Swap by swap: a binder for a hemerythrin-like domain protein

The target is a hemerythrin-like domain-containing protein from Rhodospirillales.
Target sequence: MTTPEPKSEAGLAIGAAEIDREHTLQLDLLDRFATQLGAGADQETLAATLDQLVDFTKMHFASEEALMRLYGYERFAAHVAQHEETVERIDALRDACEAGAEDLTAETLAHLRHWLVEHIRYADRAFGRFLVGVRDAGGEGLLPPRFDT
Starting binder sequence: GPPPPPPDDDDEAERIHWLLSREFNIRLLGALLEEAEAAGADPDLIRRVRAWYDFLKNQDLDEPPAYDVYRRVRRIFSELIRELLRDLDRAR

Folding the sequences together gives this model.
Amino acid sequence: MTTPEPKSEAGLAIGAAEIDREHTLQLDLLDRFATQLGAGADQETLAATLDQLVDFTKMHFASEEALMRLYGYERFAAHVAQHEETVERIDALRDACEAGAEDLTAETLAHLRHWLVEHIRYADRAFGRFLVGVRDAGGEGLLPPRFDT
Amino acid sequence: GPPPPPPDDDDEAERIHWLLSREFNIRLLGALLEEAEAAGADPDLIRRVRAWYDFLKNQDLDEPPAYDVYRRVRRIFSELIRELLRDLDRAR
Repeated sequence: MTTPEPKSEAGLAIGAAEIDREHTLQLDLLDRFATQLGAGADQETLAATLDQLVDFTKMHFASEEALMRLYGYERFAAHVAQHEETVERIDALRDACEAGAEDLTAETLAHLRHWLVEHIRYADRAFGRFLVGVRDAGGEGLLPPRFDT
Repeated sequence: GPPPPPPDDDDEAERIHWLLSREFNIRLLGALLEEAEAAGADPDLIRRVRAWYDFLKNQDLDEPPAYDVYRRVRRIFSELIRELLRDLDRAR
């Protein structure tokens, strides 16, 4: 029996398998959208992929924020501010896509991708190290057993 | 168990990812509900989040809903969690 290998970039892992898998999927969705845009996919296809990216990103951020709240992460407010900025960028991308805007470009997507990678590399890794410390002190899984009902 | 046959497209991969993350999301919602009740959060909001908690717990993993349903669930899930987190901050 083999464990699946993570698809995330090696420098982006934060030590929690669930969150790492979500980061991999988030980047894959953005890359799929970029590929579709570059291939001249129609508006309906682009909008569908972008809706998936927006919805997944908002869910992923909500999960991280919930964990930070539950464990009392001291940098919570600063981390939420980065999430809010990222959501604003992704919502603006969706609006541009719906409007058929010509400024929806490979450069715009590359900037968003860079922002996401930097957020994962630095902010989420700091949170990941915090979670490892909490889990080691508690002795079991990412969420303590009392949350397992 | 062995993975299912490789999916033909990205919709199946995302559905599989959601199913693999299901247990984590159930535990997270349970923890949030416990804290929200203890903190005296809005009872209507608690009831709505609990309905989604129950939905996730009761899904038939052998016959899961269509991908479109999961996408709608993700959207509602993120909105409810963020709303509950804001309410918890005000209750403090």
Nothing here has been measured in a laboratory: the structures and the effects of every swap are computed predictions.

Trial 1 takes the starting design as its template, the version each new swap is built on and compared with. Glu35, on the binder's helix 1, forms a salt bridge with the target's Arg69. What happens with Glu35 to Arg, which reverses the charge?
Prediction: computed binding goes up by a large margin, and Arg35 joins the template. The new side chain lies against the target's Leu70. Elsewhere, binder Trp18 meets Phe56, Ser21 hydrogen-bonds to Glu22 and Asn25 to Ser63, while Asp10 loses its salt bridge with Arg32. Arginine's long hydrocarbon portion probably suits Leu70, though this alone hardly explains so large a gain.

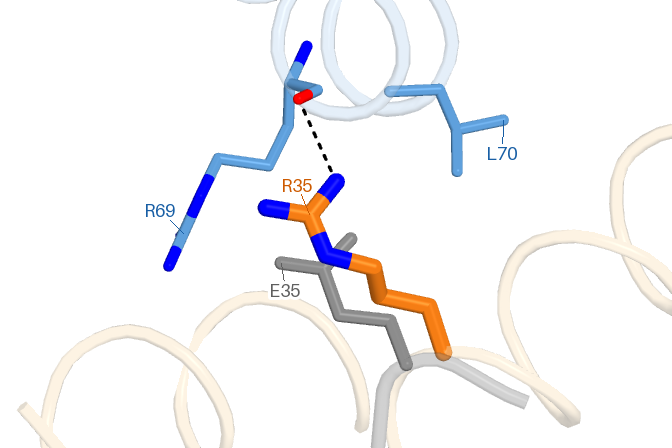
Close-up of Glu35 to Arg, with the old side chain in gray, the new one in orange and the target's Arg69 and Leu70 in blue. Throughout, dashed lines are the polar contacts of just the one model drawn; a bond that most other predictions lack is treated as absent in the text.

Trial 2 makes two swaps together, Lys57 to His on helix 2 and Arg75 to Glu on helix 3. In the template, Lys57's side chain hydrogen-bonds to the backbone of the target's Asp148, and Arg75 forms a salt bridge with Asp55. Can the interface absorb both?
Prediction: the pair is damaging, with a large drop, so the template keeps Lys57 and Arg75. The model gives neither new residue a dependable position. Glu75 would probably repel Asp55, since both are negative, but the trial cannot separate the two swaps.

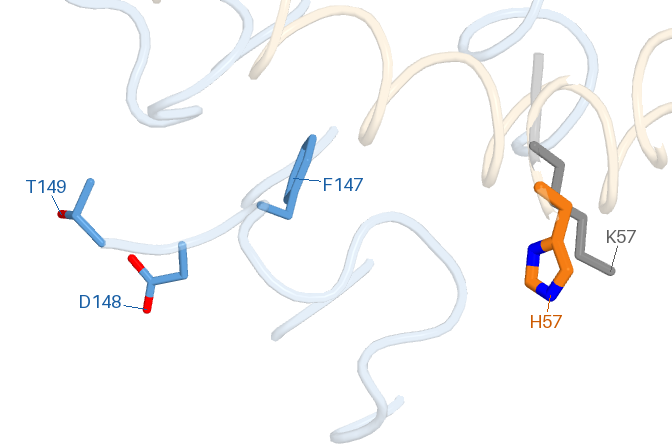
Close-up of Lys57 to His, with the target's Phe147, Asp148 and Thr149.

Trial 3 turns to the far end of helix 3, where the binder's Asp89 forms a salt bridge with the target's Arg69. Does Asp89 to Asn, similar in shape but uncharged, serve as well?
Prediction: the swap is expected to reduce affinity, clearly though not drastically, and Asp89 stays. Asn89 still hydrogen-bonds to Arg69, and binder Arg71 gains a salt bridge with Asp55. These contacts do not really account for the decline.

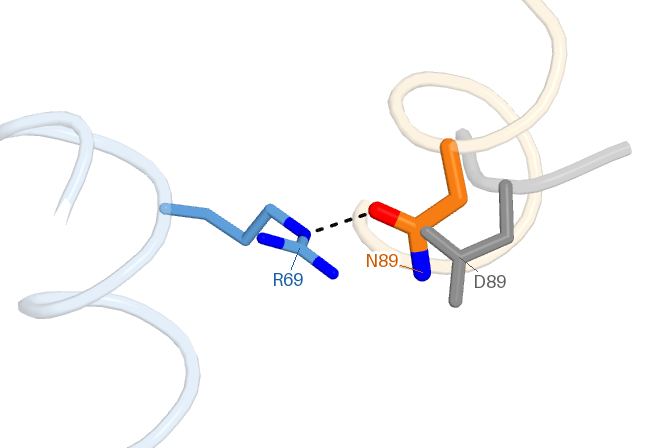
Close-up of Asp89 to Asn, with the target's Arg69.

Trial 4 pairs Leu20 to Asp on helix 1 with Arg92 to Tyr in the binder's C-terminal loop. Leu20 rests against the target's Arg21, while Arg92 sits near Arg69, a residue of the same charge. Would these changes help or hurt?
Prediction: the modelled interface deteriorates badly, and both original residues remain. Neither replacement has a trustworthy placement, so there are no new contacts to read. One possible cause is a charge at position 20 where a nonpolar side chain had been, but Tyr92 may share the blame.

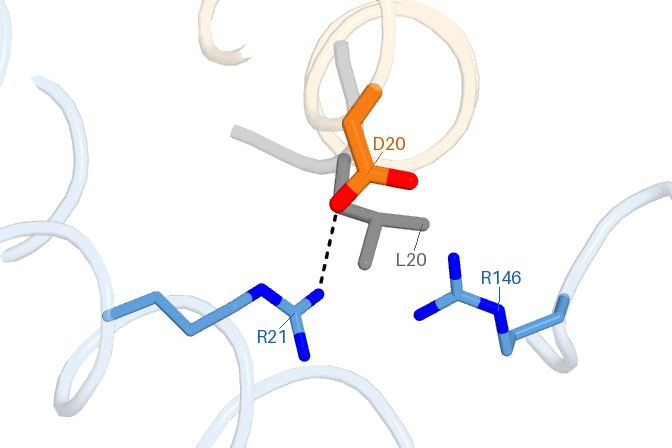
Close-up of Leu20 to Asp, with the target's Arg21 and Arg146.

Trial 5 concerns Leu28, in the middle of helix 1, which touches the target's Ser63, Ala66, Leu67 and Leu143. What if Leu28 to Phe puts a larger nonpolar group there?
Prediction: it is predicted to weaken binding severely, and Leu28 is kept. The model offers no reliable position for Phe28. The likely problem is size, with the bulky ring asking for more room than leucine does.

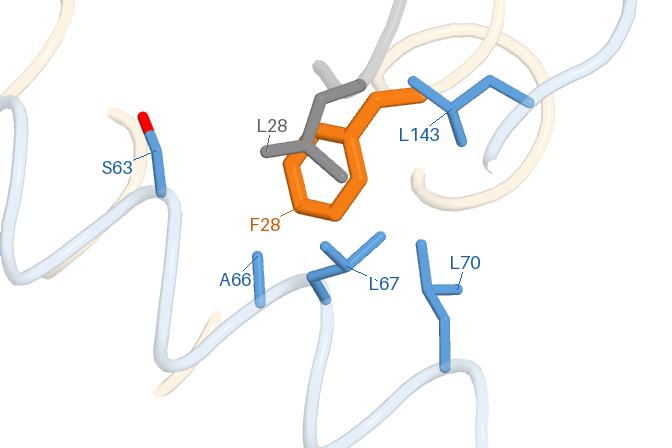
Close-up of Leu28 to Phe, laid onto the earlier design's pose, with the target's Ser63, Ala66, Leu67, Leu70 and Leu143.

Trial 6 returns to helix 3 with a single swap, Arg75 to Ala. Arg75 still holds its salt bridge with the target's Asp55. How much does the design lean on it?
Prediction: computed binding goes down sharply, so Arg75 stays in the template. Ala75 has no dependable placement. A small, neutral side chain cannot pair with Asp55, which is the probable reason for the loss in this template.

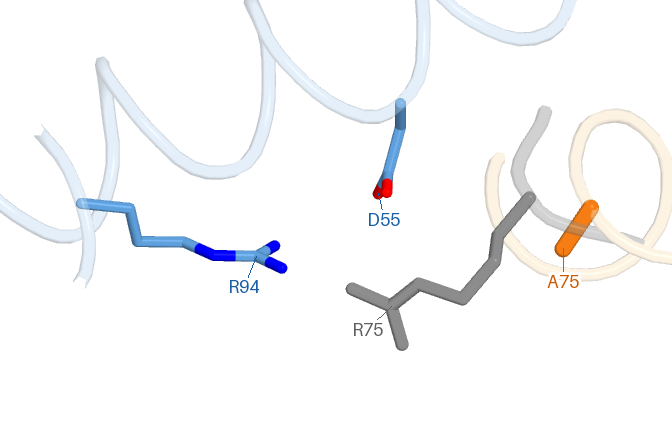
Close-up of Arg75 to Ala, with the target's Asp55 and Arg94.

Trial 7 looks at Ser21 on helix 1, which hydrogen-bonds to the target's Glu22. Ser21 to Thr keeps the hydroxyl and adds a methyl group. Does so small an addition matter?
Prediction: the swap is predicted to be advantageous, a clear gain, and Thr21 joins the template. It lightly touches Glu22, Leu25, Phe56 and Met59. Nearby, Asp10's backbone hydrogen-bonds to Gln52, Ile16 meets Thr3 and His17 reaches Leu29, while Trp18 loses Phe56. The extra methyl probably gains a little nonpolar contact.

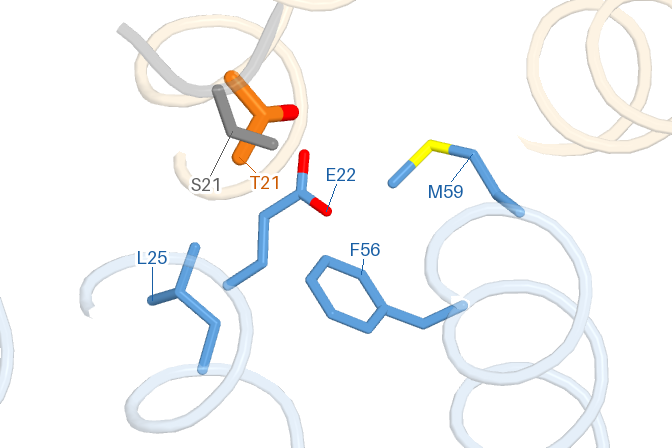
Close-up of Ser21 to Thr, with the target's Glu22, Leu25, Phe56 and Met59.

Trial 8 combines Leu28 to Ala on helix 1 with Arg71 to Val on helix 3. Leu28 touches the target's Ser63, Ala66, Leu67 and Leu143; Arg71 only grazes Asp55. What does trimming both do?
Prediction: a large loss in modelled affinity follows, and the template is unchanged. Neither new side chain is placed with confidence. Alanine is probably too small to replace leucine's nonpolar contact, although Val71 arrives with it and could contribute.

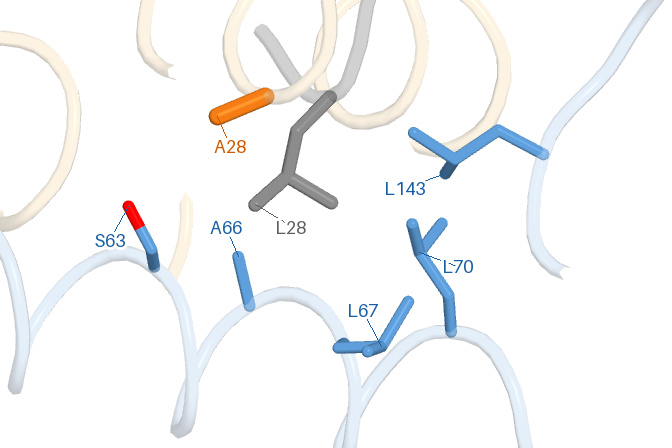
Close-up of Leu28 to Ala, laid onto the earlier design's pose, with the target's Ser63, Ala66, Leu67, Leu70 and Leu143.

Trial 9 tries Tyr67 to Glu on helix 3. In the starting design Tyr67 hydrogen-bonds to the target's Gln52, but in the current template it has no lasting contact. Does its identity still count?
Prediction: the swap is tolerated, with computed binding essentially level, and the template keeps Tyr67. Glu67 finds no lasting partner either, which fits the flat result. Elsewhere, binder Arg27 gains a salt bridge with Glu18, while Asp10 loses its bond to Gln52.

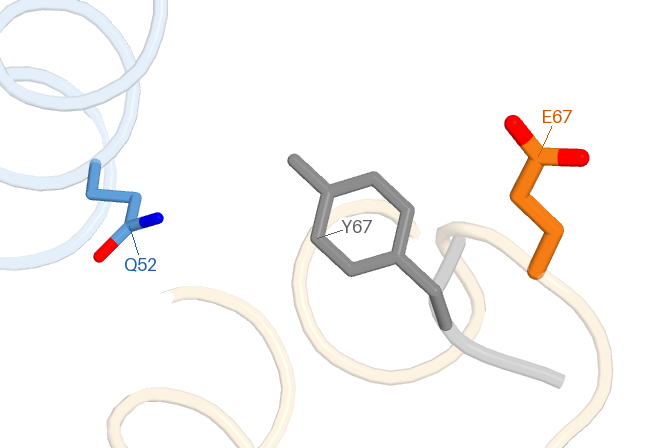
Close-up of Tyr67 to Glu, with the target's Gln52.

Trial 10 joins Leu20 to Arg on helix 1 with Tyr53 to Thr on helix 2. Leu20 touches the target's Glu5 and Leu25, and its backbone hydrogen-bonds to Arg21; Tyr53 brushes Phe147. Can position 20 take a positive charge?
Prediction: this pair is expected to reduce affinity greatly, and neither swap is kept. The binder shifts on the target, and both new residues lack steady contacts, even as Asp8 and Asp11 gain salt bridges with Arg32. Arg20 may suffer from the like charge of Arg21, but Thr53's share is unknown.

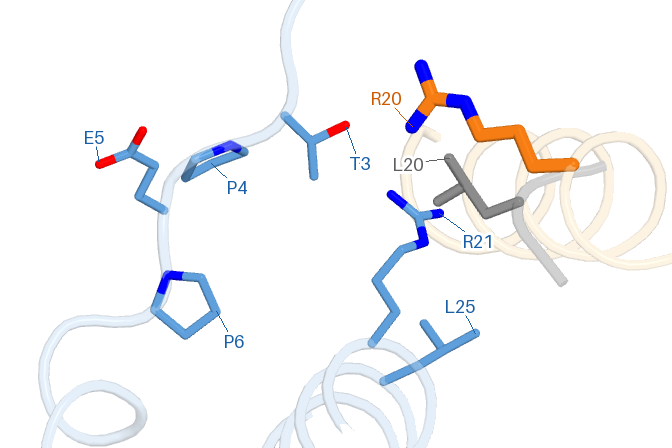
Close-up of Leu20 to Arg, with the target's Thr3, Pro4, Glu5, Pro6, Arg21 and Leu25.

Trial 11 comes back to Asp89 on helix 3 and its salt bridge with the target's Arg69. Asp89 to Ala removes nearly the whole side chain. Is the effect like that of asparagine?
Prediction: no real change in modelled binding, so Asp89 remains. Ala89 makes only slight contact with Arg69, while His17 meets Phe56 and Arg71 meets Asp51. Those new contacts may compensate. Losing the charge is therefore not always costly, which leaves the asparagine result unexplained.

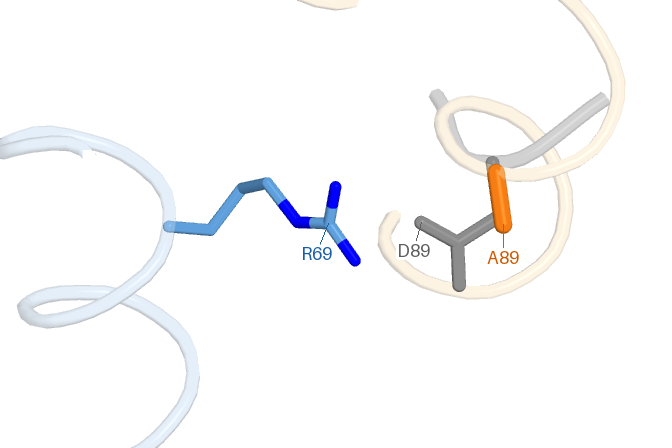
Close-up of Asp89 to Ala, with the target's Arg69.

Trial 12 makes two helix 1 swaps, Leu20 to Ile and Glu23 to Leu. Leu20 touches the target's Glu5 and Leu25, with its backbone bonded to Arg21; Glu23 lies against Phe147. Do two nonpolar residues work here?
Prediction: the modelled interface deteriorates heavily, and the template stands. Neither residue settles into a credible position, so the contacts give no explanation. Glu23 to Leu also discards a charge, and the two effects cannot be told apart.

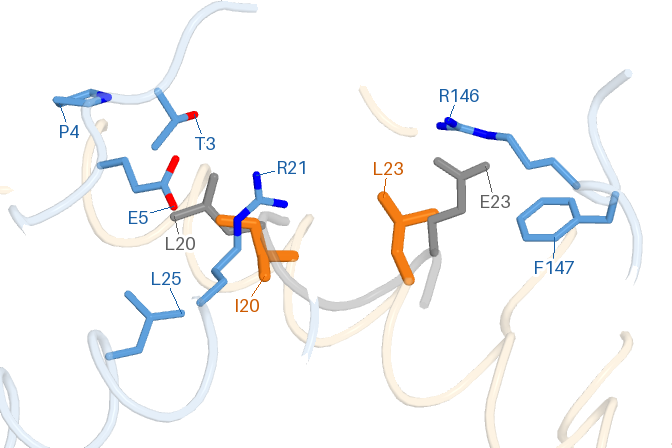
Close-up of Leu20 to Ile and Glu23 to Leu, laid onto the earlier design's pose, with the target's Thr3, Pro4, Glu5, Arg21, Leu25, Arg146 and Phe147.

Trial 13 brings three swaps: Asn25 to Gln and Leu28 to Ile on helix 1, and Ser78 to Ala on helix 3. Asn25 hydrogen-bonds to the target's Glu22 and Ser63, Leu28 touches Ser63, Ala66, Leu67 and Leu143, and Ser78's side chain bonds to the backbone of Met59. What becomes of the set?
Prediction: the trio is predicted to strengthen binding clearly, and all three enter the template. Gln25 lies against Met59, Ile28 against Ser63 and Pro144, and Ala78 against Lys58. Arg27 also gains a salt bridge with Glu18. Isoleucine probably suits position 28 because it matches leucine's size and nonpolar character, but the gain belongs to the set.

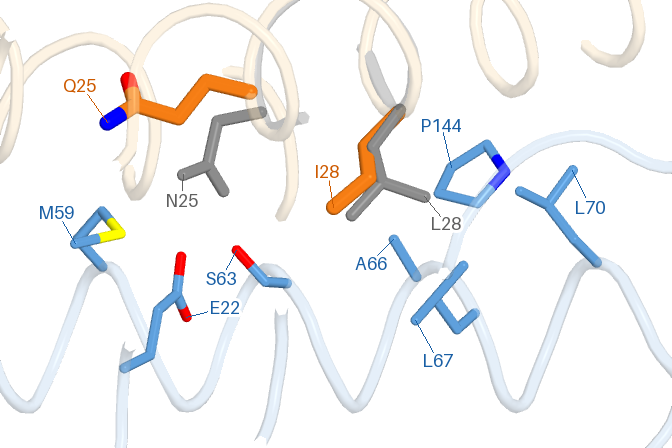
Close-up of Leu28 to Ile and Asn25 to Gln, with the target's Glu22, Met59, Ser63, Ala66, Leu67, Leu70 and Pro144.

Trial 14 changes Trp18 to Tyr on helix 1 and Arg74 to Phe on helix 3. Trp18 has no lasting contact in this template, while Arg74 lies along the target's Asp55, Phe56 and Met59. Is an aromatic ring better than a charge at position 74?
Prediction: computed binding goes up plainly, and both swaps are carried forward. Phe74 meets the same three residues, and Tyr18 still touches nothing steadily. A nonpolar ring probably suits Phe56 and Met59 better, though no trial tests Phe74 alone.

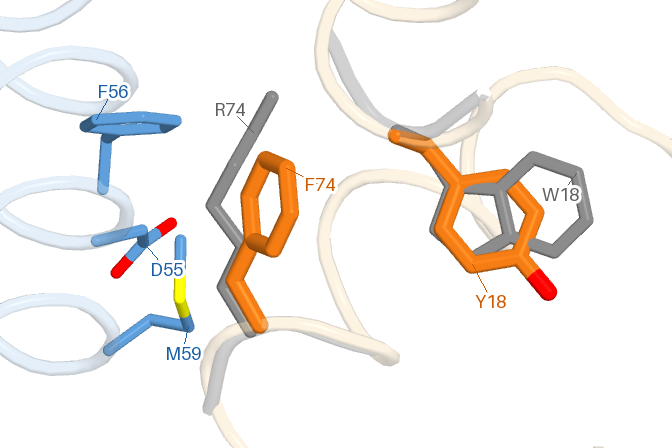
Close-up of Arg74 to Phe and Trp18 to Tyr, with the target's Asp55, Phe56 and Met59.

Trial 15 trims three places at once: His17 to Asn and Leu20 to Ala on helix 1, and Arg75 to Ala on helix 3. His17 touches the target's Leu25 and Leu29, Leu20 touches Arg21 and Leu25, and Arg75 pairs with Asp55. How does the template cope?
Prediction: the set is tolerated, with affinity about level, and none of it is adopted. Asn17 keeps Leu25, while Ala20 and Ala75 make only faint contact with their old neighbors. The contacts do not explain why so little is lost, especially as Ala75 was costly in an earlier template.

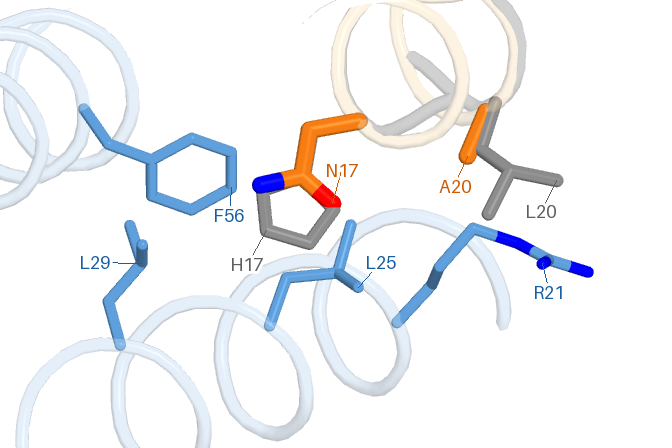
Close-up of His17 to Asn and Leu20 to Ala, with the target's Arg21, Leu25, Leu29 and Phe56.

Trial 16 tests Asp89 to Tyr at the end of helix 3, where Asp89 still pairs with the target's Arg69. Can an aromatic ring stand in for the charge?
Prediction: modelled binding holds steady, and Asp89 stays. Tyr89 lies against Arg69, and His17 gains Phe56. The ring's broad contact with Arg69 may make up for the lost salt bridge.

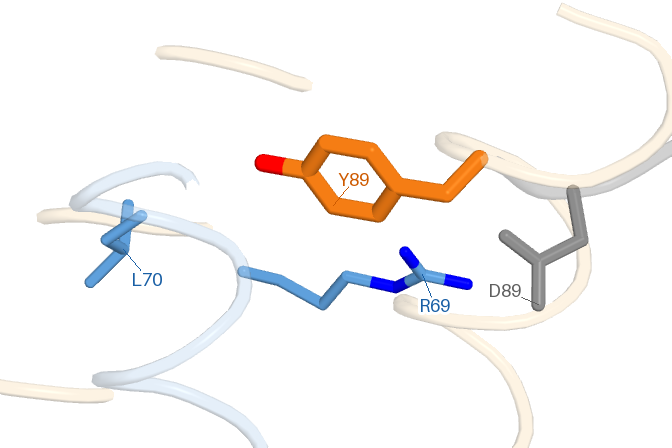
Close-up of Asp89 to Tyr, with the target's Arg69 and Leu70.

Trial 17 pairs Asp10 to Ala with Ile16 to Arg, both on helix 1. Asp10 forms a salt bridge with the target's Arg32, while Ile16 has no steady partner. What does removing one charge and adding another do?
Prediction: the two are tolerated together, with no meaningful shift, and the template is unchanged. Ala10's backbone hydrogen-bonds to Gln52, Arg16 sits near the like-charged Arg32, and Thr21 loses Met59. The new backbone bond may offset part of the lost pairing.

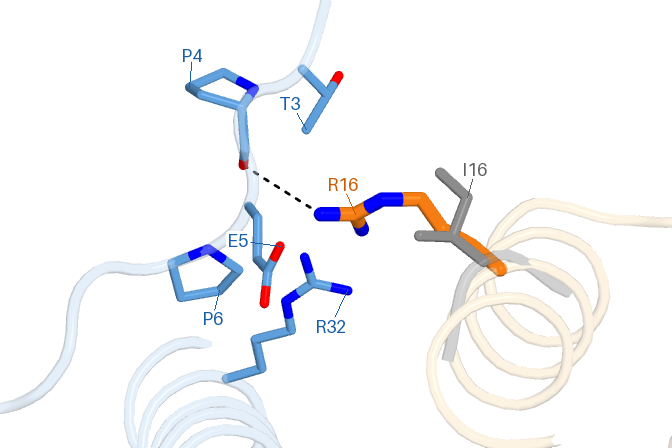
Close-up of Ile16 to Arg, with the target's Thr3, Pro4, Glu5, Pro6 and Arg32.

Trial 18 swaps Leu88 to Met on helix 3. Leu88 just reaches the target's Arg69. Does a more flexible nonpolar side chain find more to hold?
Prediction: computed affinity stays about where it was, and Leu88 is retained. Met88 also just reaches Arg69, in keeping with the flat result. Asp10 gains hydrogen bonds to Thr49 and Gln52, while Thr21 loses Met59.

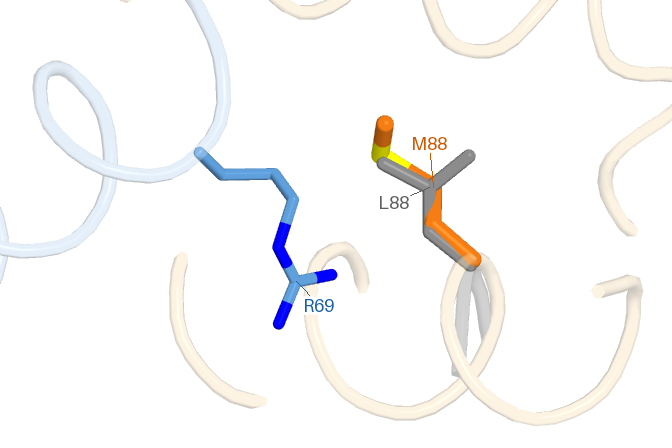
Close-up of Leu88 to Met, with the target's Arg69.

The best design is the template from trial 14, carrying Tyr18, Thr21, Gln25, Ile28, Arg35, Phe74 and Ala78. Its predicted binding is far stronger than the starting design's.
Final binder sequence: GPPPPPPDDDDEAERIHYLLTREFQIRILGALLERAEAAGADPDLIRRVRAWYDFLKNQDLDEPPAYDVYRRVFRIFAELIRELLRDLDRAR

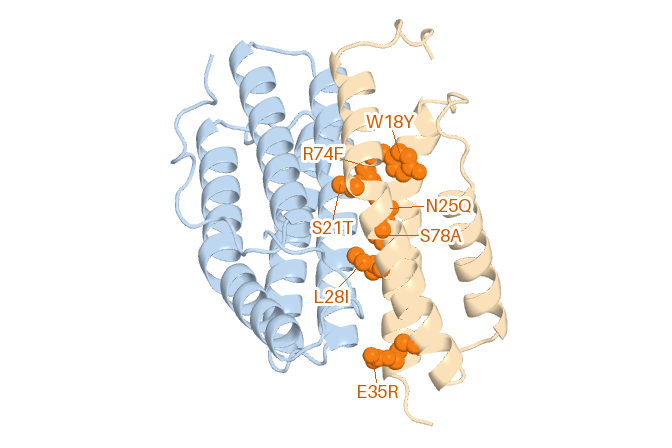
The whole final complex, target in pale blue and binder in pale orange, with the side chains that differ from the start shown as orange spheres.

What does this target want from a binder? The predictions favor two helices, 1 and 3, that set nonpolar side chains against its helical surface and place charges selectively. Position 28 calls for a mid-sized nonpolar residue: leucine and isoleucine both serve, phenylalanine is costly, and alanine is costly in a paired trial. Position 74 favors phenylalanine beside the target's Phe56 and Met59, with the caveat that Tyr18 came along. Position 21 favors threonine over serine, and position 35 strongly favors arginine over glutamate, near Leu70.

At position 75, arginine is the safer choice opposite Asp55. Alanine alone is very costly in one template yet tolerated within a set in a later one, and glutamate appears only in a damaging pair. At position 20, leucine is the prudent choice: aspartate, arginine and isoleucine each appear in a damaging pair, although alanine is tolerated within a set. Position 89, facing Arg69, accepts aspartate, alanine or tyrosine, while asparagine lowers the prediction. Positions 67 and 88 look permissive to the swaps tried. The predictions advise against oversized groups at 28, a negative charge facing Asp55, and charged residues at 20.